Designing a nanobody against Rpo4

The target was DNA-directed RNA polymerase subunit Rpo4.

Target sequence: MEQVKKSQPISLAEVKEILEKEDAEKMDQIQRWTYDYVTKFAKVEAKAAKKIKQELKKECGLTEEEAVEIVNIMPSSLAELRAFTFGWKKLILAETLEKILNILKGNS

Starting nanobody, numbered sequentially along the chain: QVQLVESGGGLVQAGGSLRLSCAASGFTLGILATGWYRQAPGKQRELVAAILIGGILFYADFVEGRFTISRGNAKNTVYLQMNSLSVEDTAVYYCATLGLPEDGTLKFYWGQGTQVTVSS

Folding the sequences together gives this model.
Amino acid sequence: MEQVKKSQPISLAEVKEILEKEDAEKMDQIQRWTYDYVTKFAKVEAKAAKKIKQELKKECGLTEEEAVEIVNIMPSSLAELRAFTFGWKKLILAETLEKILNILKGNS
Amino acid sequence: QVQLVESGGGLVQAGGSLRLSCAASGFTLGILATGWYRQAPGKQRELVAAILIGGILFYADFVEGRFTISRGNAKNTVYLQMNSLSVEDTAVYYCATLGLPEDGTLKFYWGQGTQVTVSS
């Protein structure tokens, strides 16, 4: 029986890093559009994105998916973070939200 | 193993509708972008529509608002809703996916194609 594997999320910054290793002369139009998008909207470099992801998972108990969503947005205030995480439909303590912001500020 | 499977093609009268599906499997890190291309006999393959990471949509000019690309709830299926079809839309339709399999190498994958034939 074939088992469908759940795809794992990847941050915009990490996609940018990967596409930068490709030969630009051989890129299809969709690859070029993807590169343009991630270049425009990635908020941090790939190294910082990976570090932030790791710290969010370790220090704040976030899933990989949640950490990727945060690093793509890089919220700058508690209000912004609360508005963003409201859609996660899980309880997140105020202490945890503060930890998240400190990690983002400390690695950006 | 990465696979793309198209379905939904067939014979339809002008003015009719078809919904094409592209199901993708075997990706560990995910699908970054999916596009629908078409190729009529004797013509070059051309992009019809694409959906990118972040949900950004592109349509070729000849689509003229008649087609809609969308992603299914599971995110491994992409659809092309084709309305107001004309004989000029007759072609083999291919889905193509920019994907990131487990080995981390970015690759562009193509399906086998599905025939769409529009009769007058």

All structures were computer models, and every effect on binding was predicted from those models rather than measured.

The first design changed Leu100 to Thr and Leu106 to Asn in the nanobody's CDR3, and it was a poorer predicted binder than the start. Leu100 had rested against the target's Ile10 and Ile18, and Leu106 against its Ile18 and Leu19. The variant could not be placed reliably. Polar side chains may have covered this hydrophobic patch less well, though neither change was isolated. The start remained the running best.

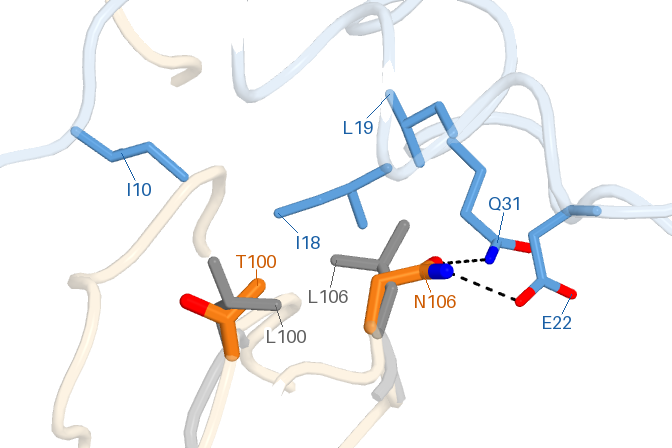
Leu100 to Thr and Leu106 to Asn, with old side chains in gray, new ones in orange, and target residues including Ile10, Ile18 and Leu19 in blue. Only one of the repeated predictions is pictured each time, with dashes for its possible hydrogen bonds; the text goes by what most predictions agree on, which may be fewer bonds.

Changing Leu32 to Arg in CDR1 along with Leu106 to Arg made predicted affinity much lower. Leu32 had lain against the target's Val15, so both changes put long, charged side chains where hydrophobic contacts had been. That mismatch was a plausible cause, but no dependable complex emerged to confirm it.

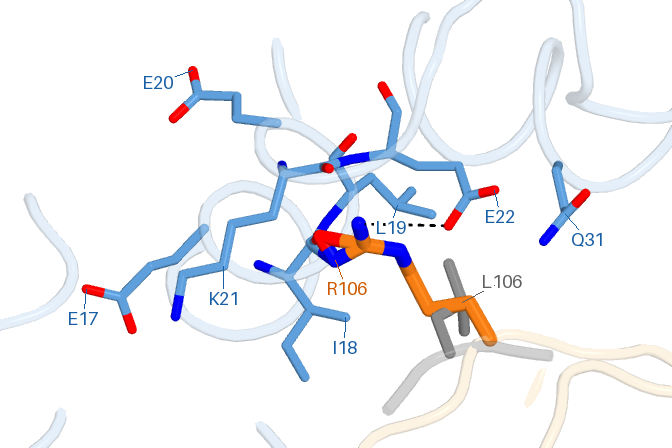
Leu106 to Arg near the target's Ile18, Leu19, Glu22 and Gln31.

With Leu100 to Asn alone, predicted affinity was about the same. The asparagine only grazed the target's Ile10 and Ile18, along with its Lys6, Ser7 and Gln8. The leucine's closer packing therefore seemed dispensable, but with nothing gained, the change was not kept.

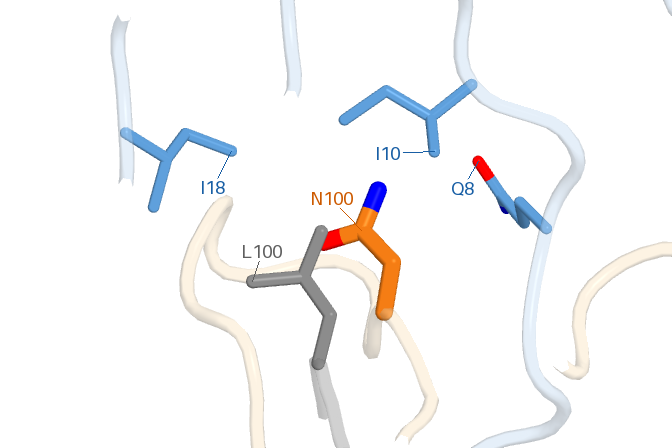
Leu100 to Asn beside the target's Gln8, Ile10 and Ile18.

The next design paired Phe58 to Ala in CDR2 with Leu106 to Val and was a comparable predicted binder, leaving the running best in place. Ala58 still met the target's Trp33, suggesting that a ring was not required there. Val106 made only light contact around the target's Ile18 and Leu19, and the nanobody's Leu98 lost its contact with target Thr34.

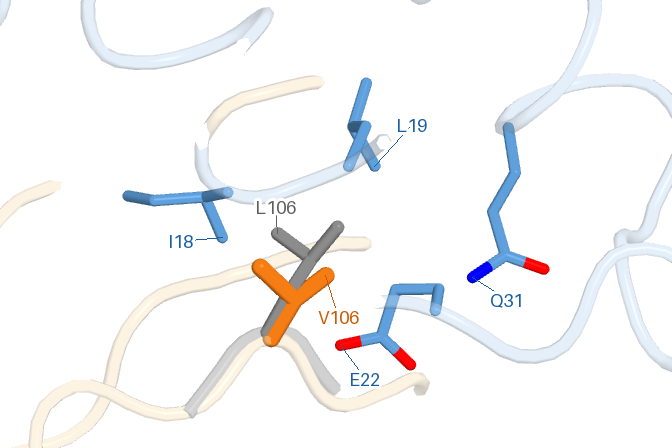
Leu106 to Val with the target's Ile18, Leu19, Glu22 and Gln31.

The modelled interface deteriorated when Leu52 was changed to Phe in CDR2. The leucine had sat against the target's Trp33, whereas the variant had no trustworthy placement. Since both side chains are hydrophobic, the likely difficulty was the size or shape of the rigid ring.

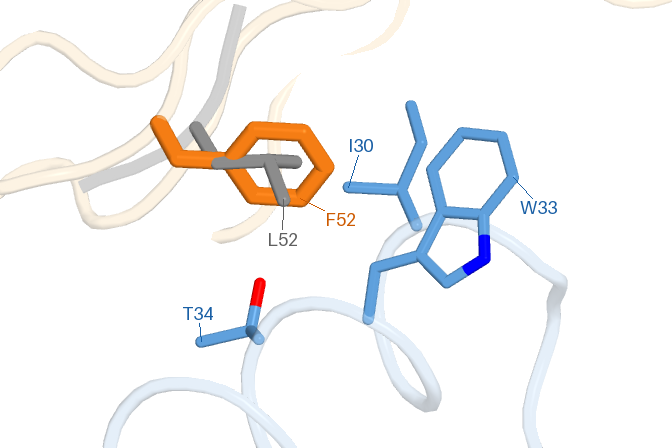
Leu52 to Phe near the target's Ile30, Trp33 and Thr34.

Phe27 to Asn, in CDR1, left predicted affinity essentially unchanged and was not carried forward. The phenylalanine had brushed the target's Ser7, and the asparagine brushed its Lys5, as expected of a peripheral position. The backbone hydrogen bond between nanobody Thr28 and target Gln8 disappeared without evident net cost.

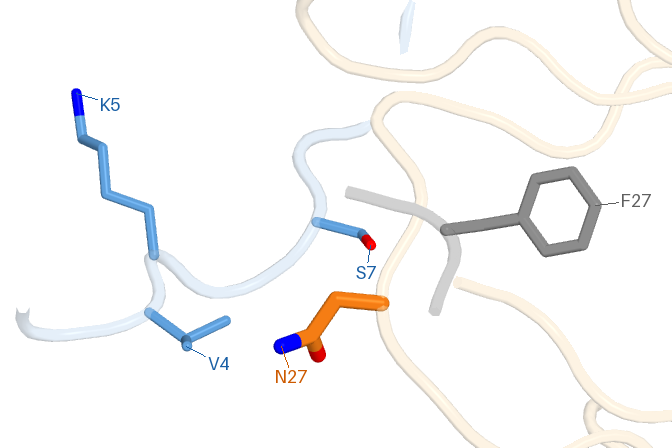
Phe27 to Asn beside the target's Val4, Lys5 and Ser7.

Ala50 to Arg, in CDR2, gave a poorer predicted binder. The alanine's methyl group had fitted against the target's Ile30 and Trp33. How the variant would sit was uncertain, but this hydrophobic spot probably offered too little room for an arginine.

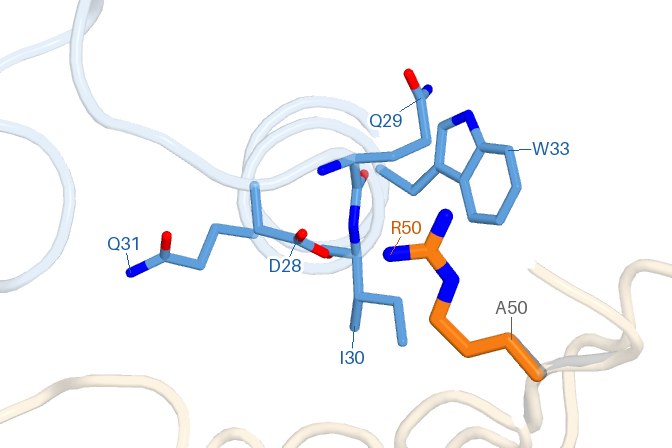
Ala50 to Arg, with the variant laid onto the earlier design's pose, near the target's Asp28, Ile30 and Trp33.

Ala50 to Tyr combined with Phe58 to Met lowered predicted affinity. Both original residues had touched the target's Trp33, and the new contacts could not be established. Crowding at position 50 would account for both the tyrosine and arginine results, although the methionine might have contributed here.

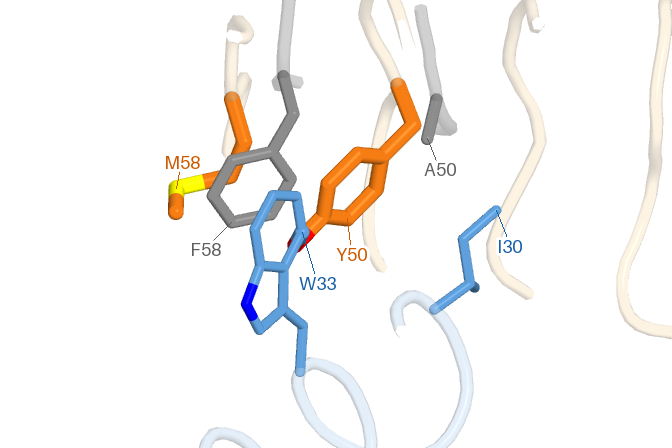
Ala50 to Tyr and Phe58 to Met with the target's Ile30 and Trp33.

With Leu106 to Val and Phe108 to Thr in CDR3, the modelled interface improved. Phe108 had leaned on the target's Asp28 and Ile30, while Thr108 hydrogen-bonded to its Asp28 and Gln31. A hydroxyl plausibly suited those polar groups better than a phenyl ring. Val106 kept the contacts with the target's Ile18 and Leu19, added its Glu22 and Gln31, and made a backbone hydrogen bond to that glutamate. The nanobody's Tyr37 switched its hydrogen bond from target Asp28 to the backbone of target Gln29. The two changes could not be credited separately, and both entered the running best.

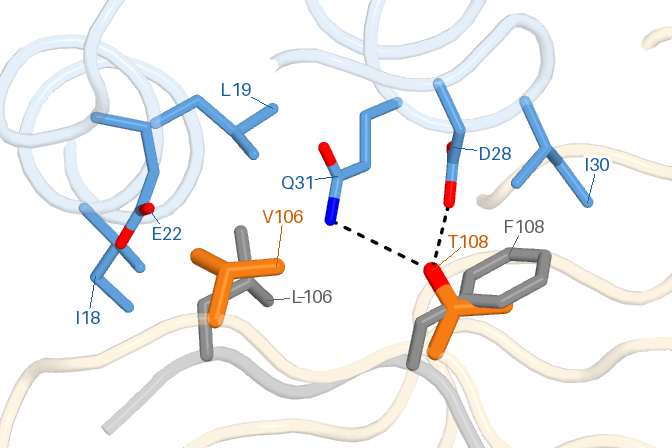
Leu106 to Val and Phe108 to Thr among the target's Ile18, Leu19, Glu22, Asp28, Ile30 and Gln31.

Gly35 to Tyr in CDR1, together with Ile53 to Val in CDR2, produced a poorer predicted binder than the new running best. Where the glycine had hardly reached the target's Ile30, the tyrosine met its Ile30 and Trp33 and hydrogen-bonded to its Thr34. Val53 settled against target Ile10, which the isoleucine had only skimmed. However, the nanobody shifted, and its Tyr37 lost hydrogen bonds to the target backbone at Gln29 and Ile30. The displacement may have cost more than the new contacts supplied.

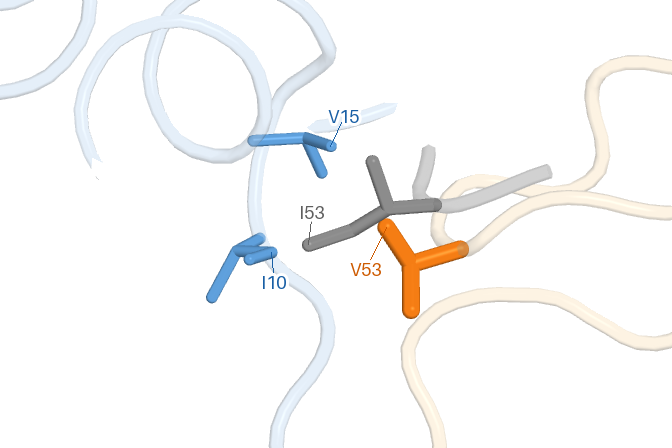
Ile53 to Val, with the old binder laid onto the new pose, beside the target's Ile10 and Val15.

Predicted affinity was far lower after Leu100 to Ile and Val106 to Asp. Leu100 had contacted the target's Ile10, and Val106 had sat among its Ile18, Leu19, Glu22 and Gln31. No reliable arrangement was found for the variant. An aspartate beside hydrophobic residues and a glutamate seemed the likelier problem, but the isoleucine was not tested alone.

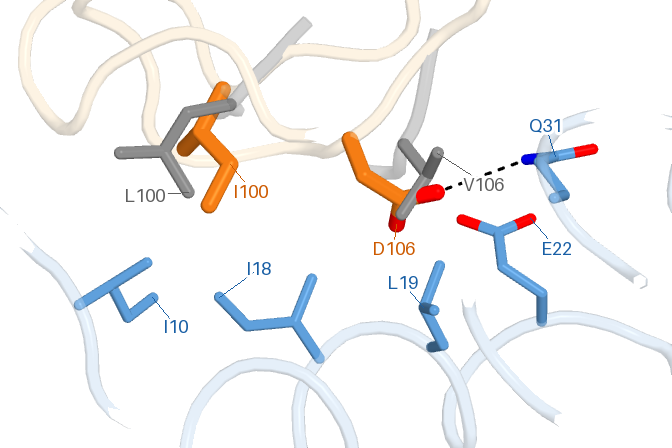
Leu100 to Ile and Val106 to Asp near the target's Ile10, Ile18, Leu19 and Glu22.

In the design carrying Leu98 to Asp and Thr108 to Arg, both in CDR3, the modelled interface deteriorated. The nanobody moved, and Arg108 formed a salt bridge with the target's Asp28 in place of the threonine's hydrogen bonds. Leu98 had nestled against the target's Gln31 and Thr34, but Asp98 brought a negative charge close to that same Asp28. Repulsion and lost packing may have outweighed the salt bridge.

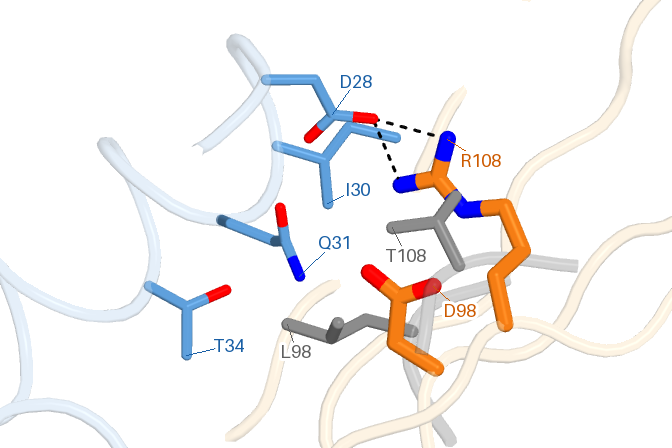
Leu98 to Asp and Thr108 to Arg with the target's Asp28, Ile30, Gln31 and Thr34.

Tyr59 to Leu in CDR2, with Val106 to Ser, made little difference to predicted affinity, and neither was retained. Tyr59 had only just reached the target's Trp33, and the leucine found no consistent partner. Ser106 gave up the valine's packing but hydrogen-bonded to target Glu22, which perhaps compensated.

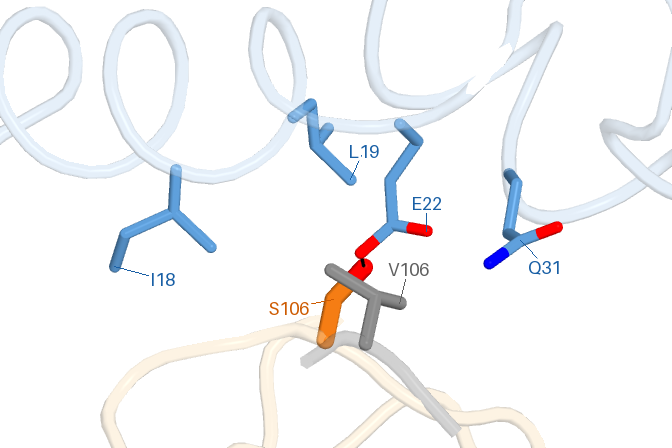
Val106 to Ser beside the target's Ile18, Leu19, Glu22 and Gln31.

Phe58 to Leu and Leu98 to Asn made a much poorer predicted binder. The old residues had contacted the target's Trp33 and its Gln31 and Thr34, respectively, and the variant's position was unresolved. Because position 58 had earlier tolerated alanine, suspicion fell mainly on the polar replacement for Leu98.

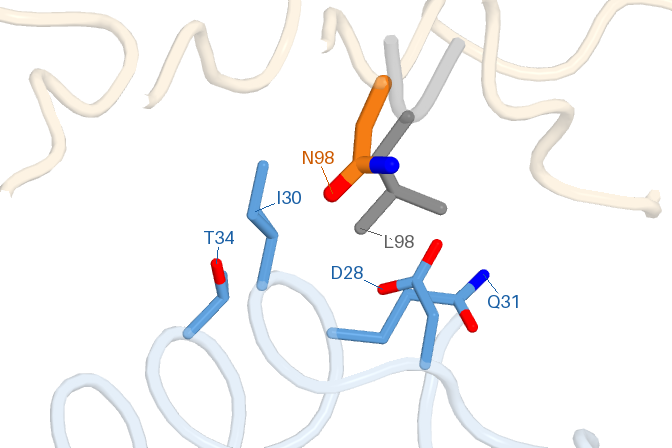
Leu98 to Asn near the target's Asp28, Ile30, Gln31 and Thr34.

Next came Leu100 to Asn and Pro101 to Leu in CDR3, and predicted affinity was higher. Leu100 had touched the target's Ile10, and Pro101 its Ile18. Now Asn100 took over the Ile18 contact, while Leu101 had no persistent partner. Elsewhere, nanobody Arg45 gained a backbone hydrogen bond to target Gln29, and nanobody Ile53 closed against target Ile10. Asn100 alone had been neutral in the starting design, so removing the proline may have let the loop settle differently, though the background had also changed. Both changes joined the running best.

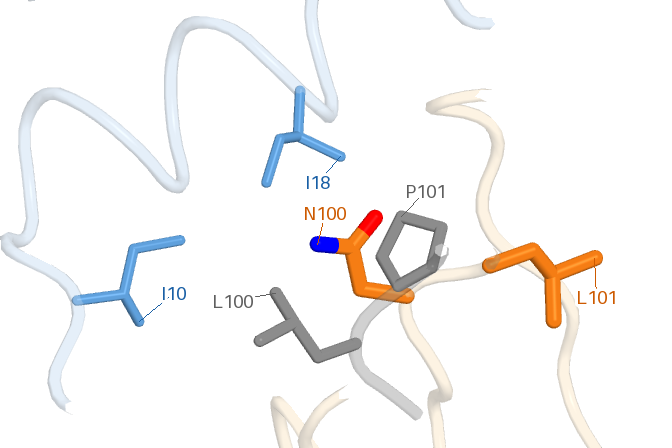
Leu100 to Asn and Pro101 to Leu with the target's Ile10 and Ile18.

When Leu98 alone was changed to Gln, the modelled interface deteriorated sharply. The leucine had lain against the target's Gln31 and Thr34, and without it the complex could not be modelled with confidence. Aspartate and asparagine here had also accompanied losses, so the site appeared to need hydrophobic packing. Even polar target residues offer carbon surfaces for a leucine to cover.

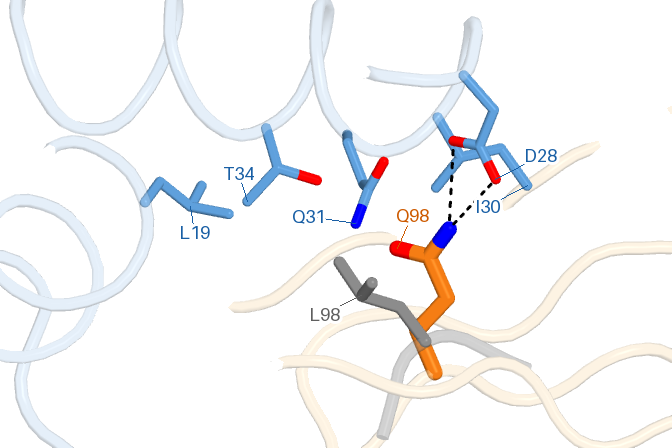
Leu98 to Gln among the target's Leu19, Asp28, Ile30, Gln31 and Thr34.

Ile53 to Ser yielded a better predicted binder and became the running best. The isoleucine had pressed against the target's Ile10, whereas the serine hydrogen-bonded to that loop residue's backbone, which a small hydroxyl side chain could presumably approach closely. Nanobody Leu32 and Leu47 gained contacts with target Ile18 and Trp33, respectively, and nanobody Arg45 added a hydrogen bond to target Gln29. The nanobody's Tyr37 lost its hydrogen bonds to the target backbone.

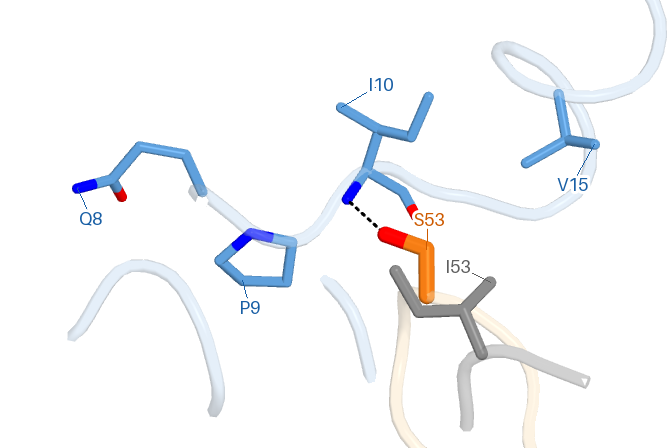
Ile53 to Ser beside the target's Gln8, Pro9, Ile10 and Val15.

With Phe27 to Tyr and Phe58 to Ile, predicted affinity was lower. Position 27 remained marginal, near the target's Val4, while Ile58 kept the contact with target Trp33 and added target Tyr37. These local contacts did not explain the decline. Losses elsewhere may have mattered, as nanobody Leu98 parted from target Leu19 and nanobody Thr108 lost its hydrogen bond to target Gln31.

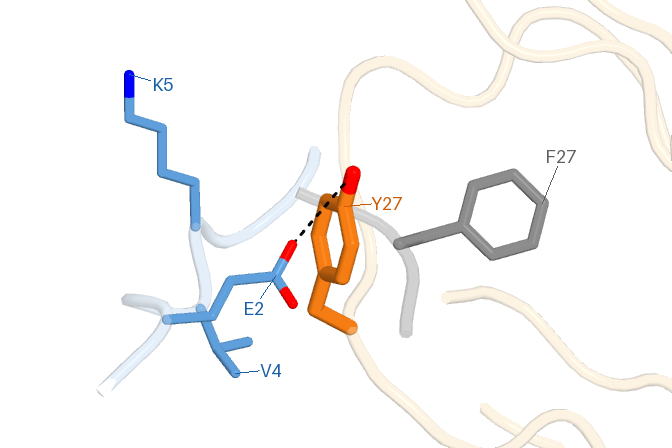
Phe27 to Tyr near the target's Glu2, Val4 and Lys5.

Ser53 to Leu gave a far poorer predicted binder. The hydrogen bond to the backbone of target Ile10 gave way to simple packing, and the contacts that the nanobody's Leu32, Arg45 and Leu47 had gained with serine vanished. This reversal supported the inference that position 53 was better served by a small hydrogen-bonding residue than by hydrophobic bulk.

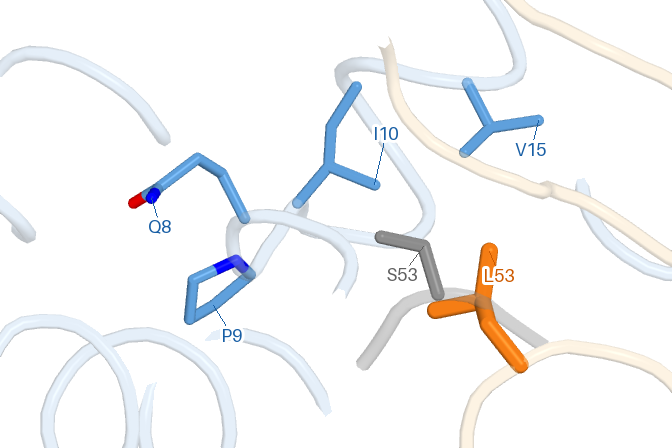
Ser53 to Leu with the target's Gln8, Pro9, Ile10 and Val15.

The best design overall carried Ile53 to Ser, Leu100 to Asn, Pro101 to Leu, Leu106 to Val and Phe108 to Thr. It was a far better predicted binder than the start, and its interface was modelled with moderate confidence.

Final sequence: QVQLVESGGGLVQAGGSLRLSCAASGFTLGILATGWYRQAPGKQRELVAAILSGGILFYADFVEGRFTISRGNAKNTVYLQMNSLSVEDTAVYYCATLGNLEDGTVKTYWGQGTQVTVSS

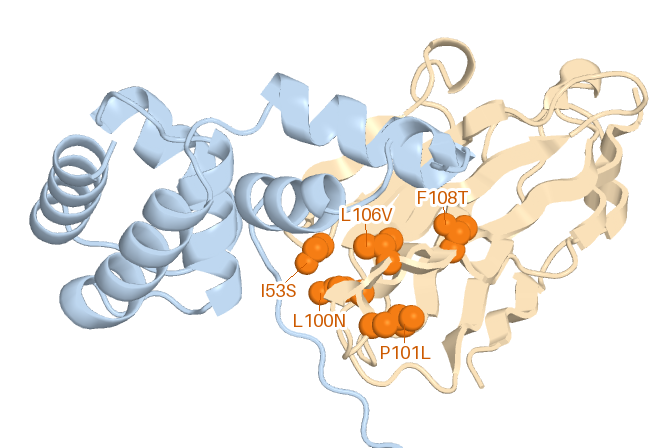
The whole final complex, with the target in pale blue, the nanobody in pale orange and the side chains that differ from the start as orange spheres.

Against this target, the predictions favored hydrophobic cover for the helices, combined with small, well-placed polar groups. The nanobody's Leu47, Ala50, Leu52 and Phe58 surrounded target Trp33, its Leu32 covered target Val15 and Ile18, and its Leu98 lay against target Leu19, Gln31 and Thr34. Serine was favored at 53, bonding to the backbone of target Ile10. Valine at 106, near target Leu19 and Glu22, was favored together with threonine at 108, which bonded to target Asp28 and Gln31. Asn100 and Leu101 were likewise supported as a pair. In the framework, Arg45 hydrogen-bonded to target Gln29 and Lys75 formed a salt bridge with target Glu65, though neither position was varied.

The predictions disfavored large residues at nanobody position 50, phenylalanine at 52, leucine at 53 and polar residues at 98. Charges at 32 and 106 also looked unfavorable, on the weaker evidence of paired changes.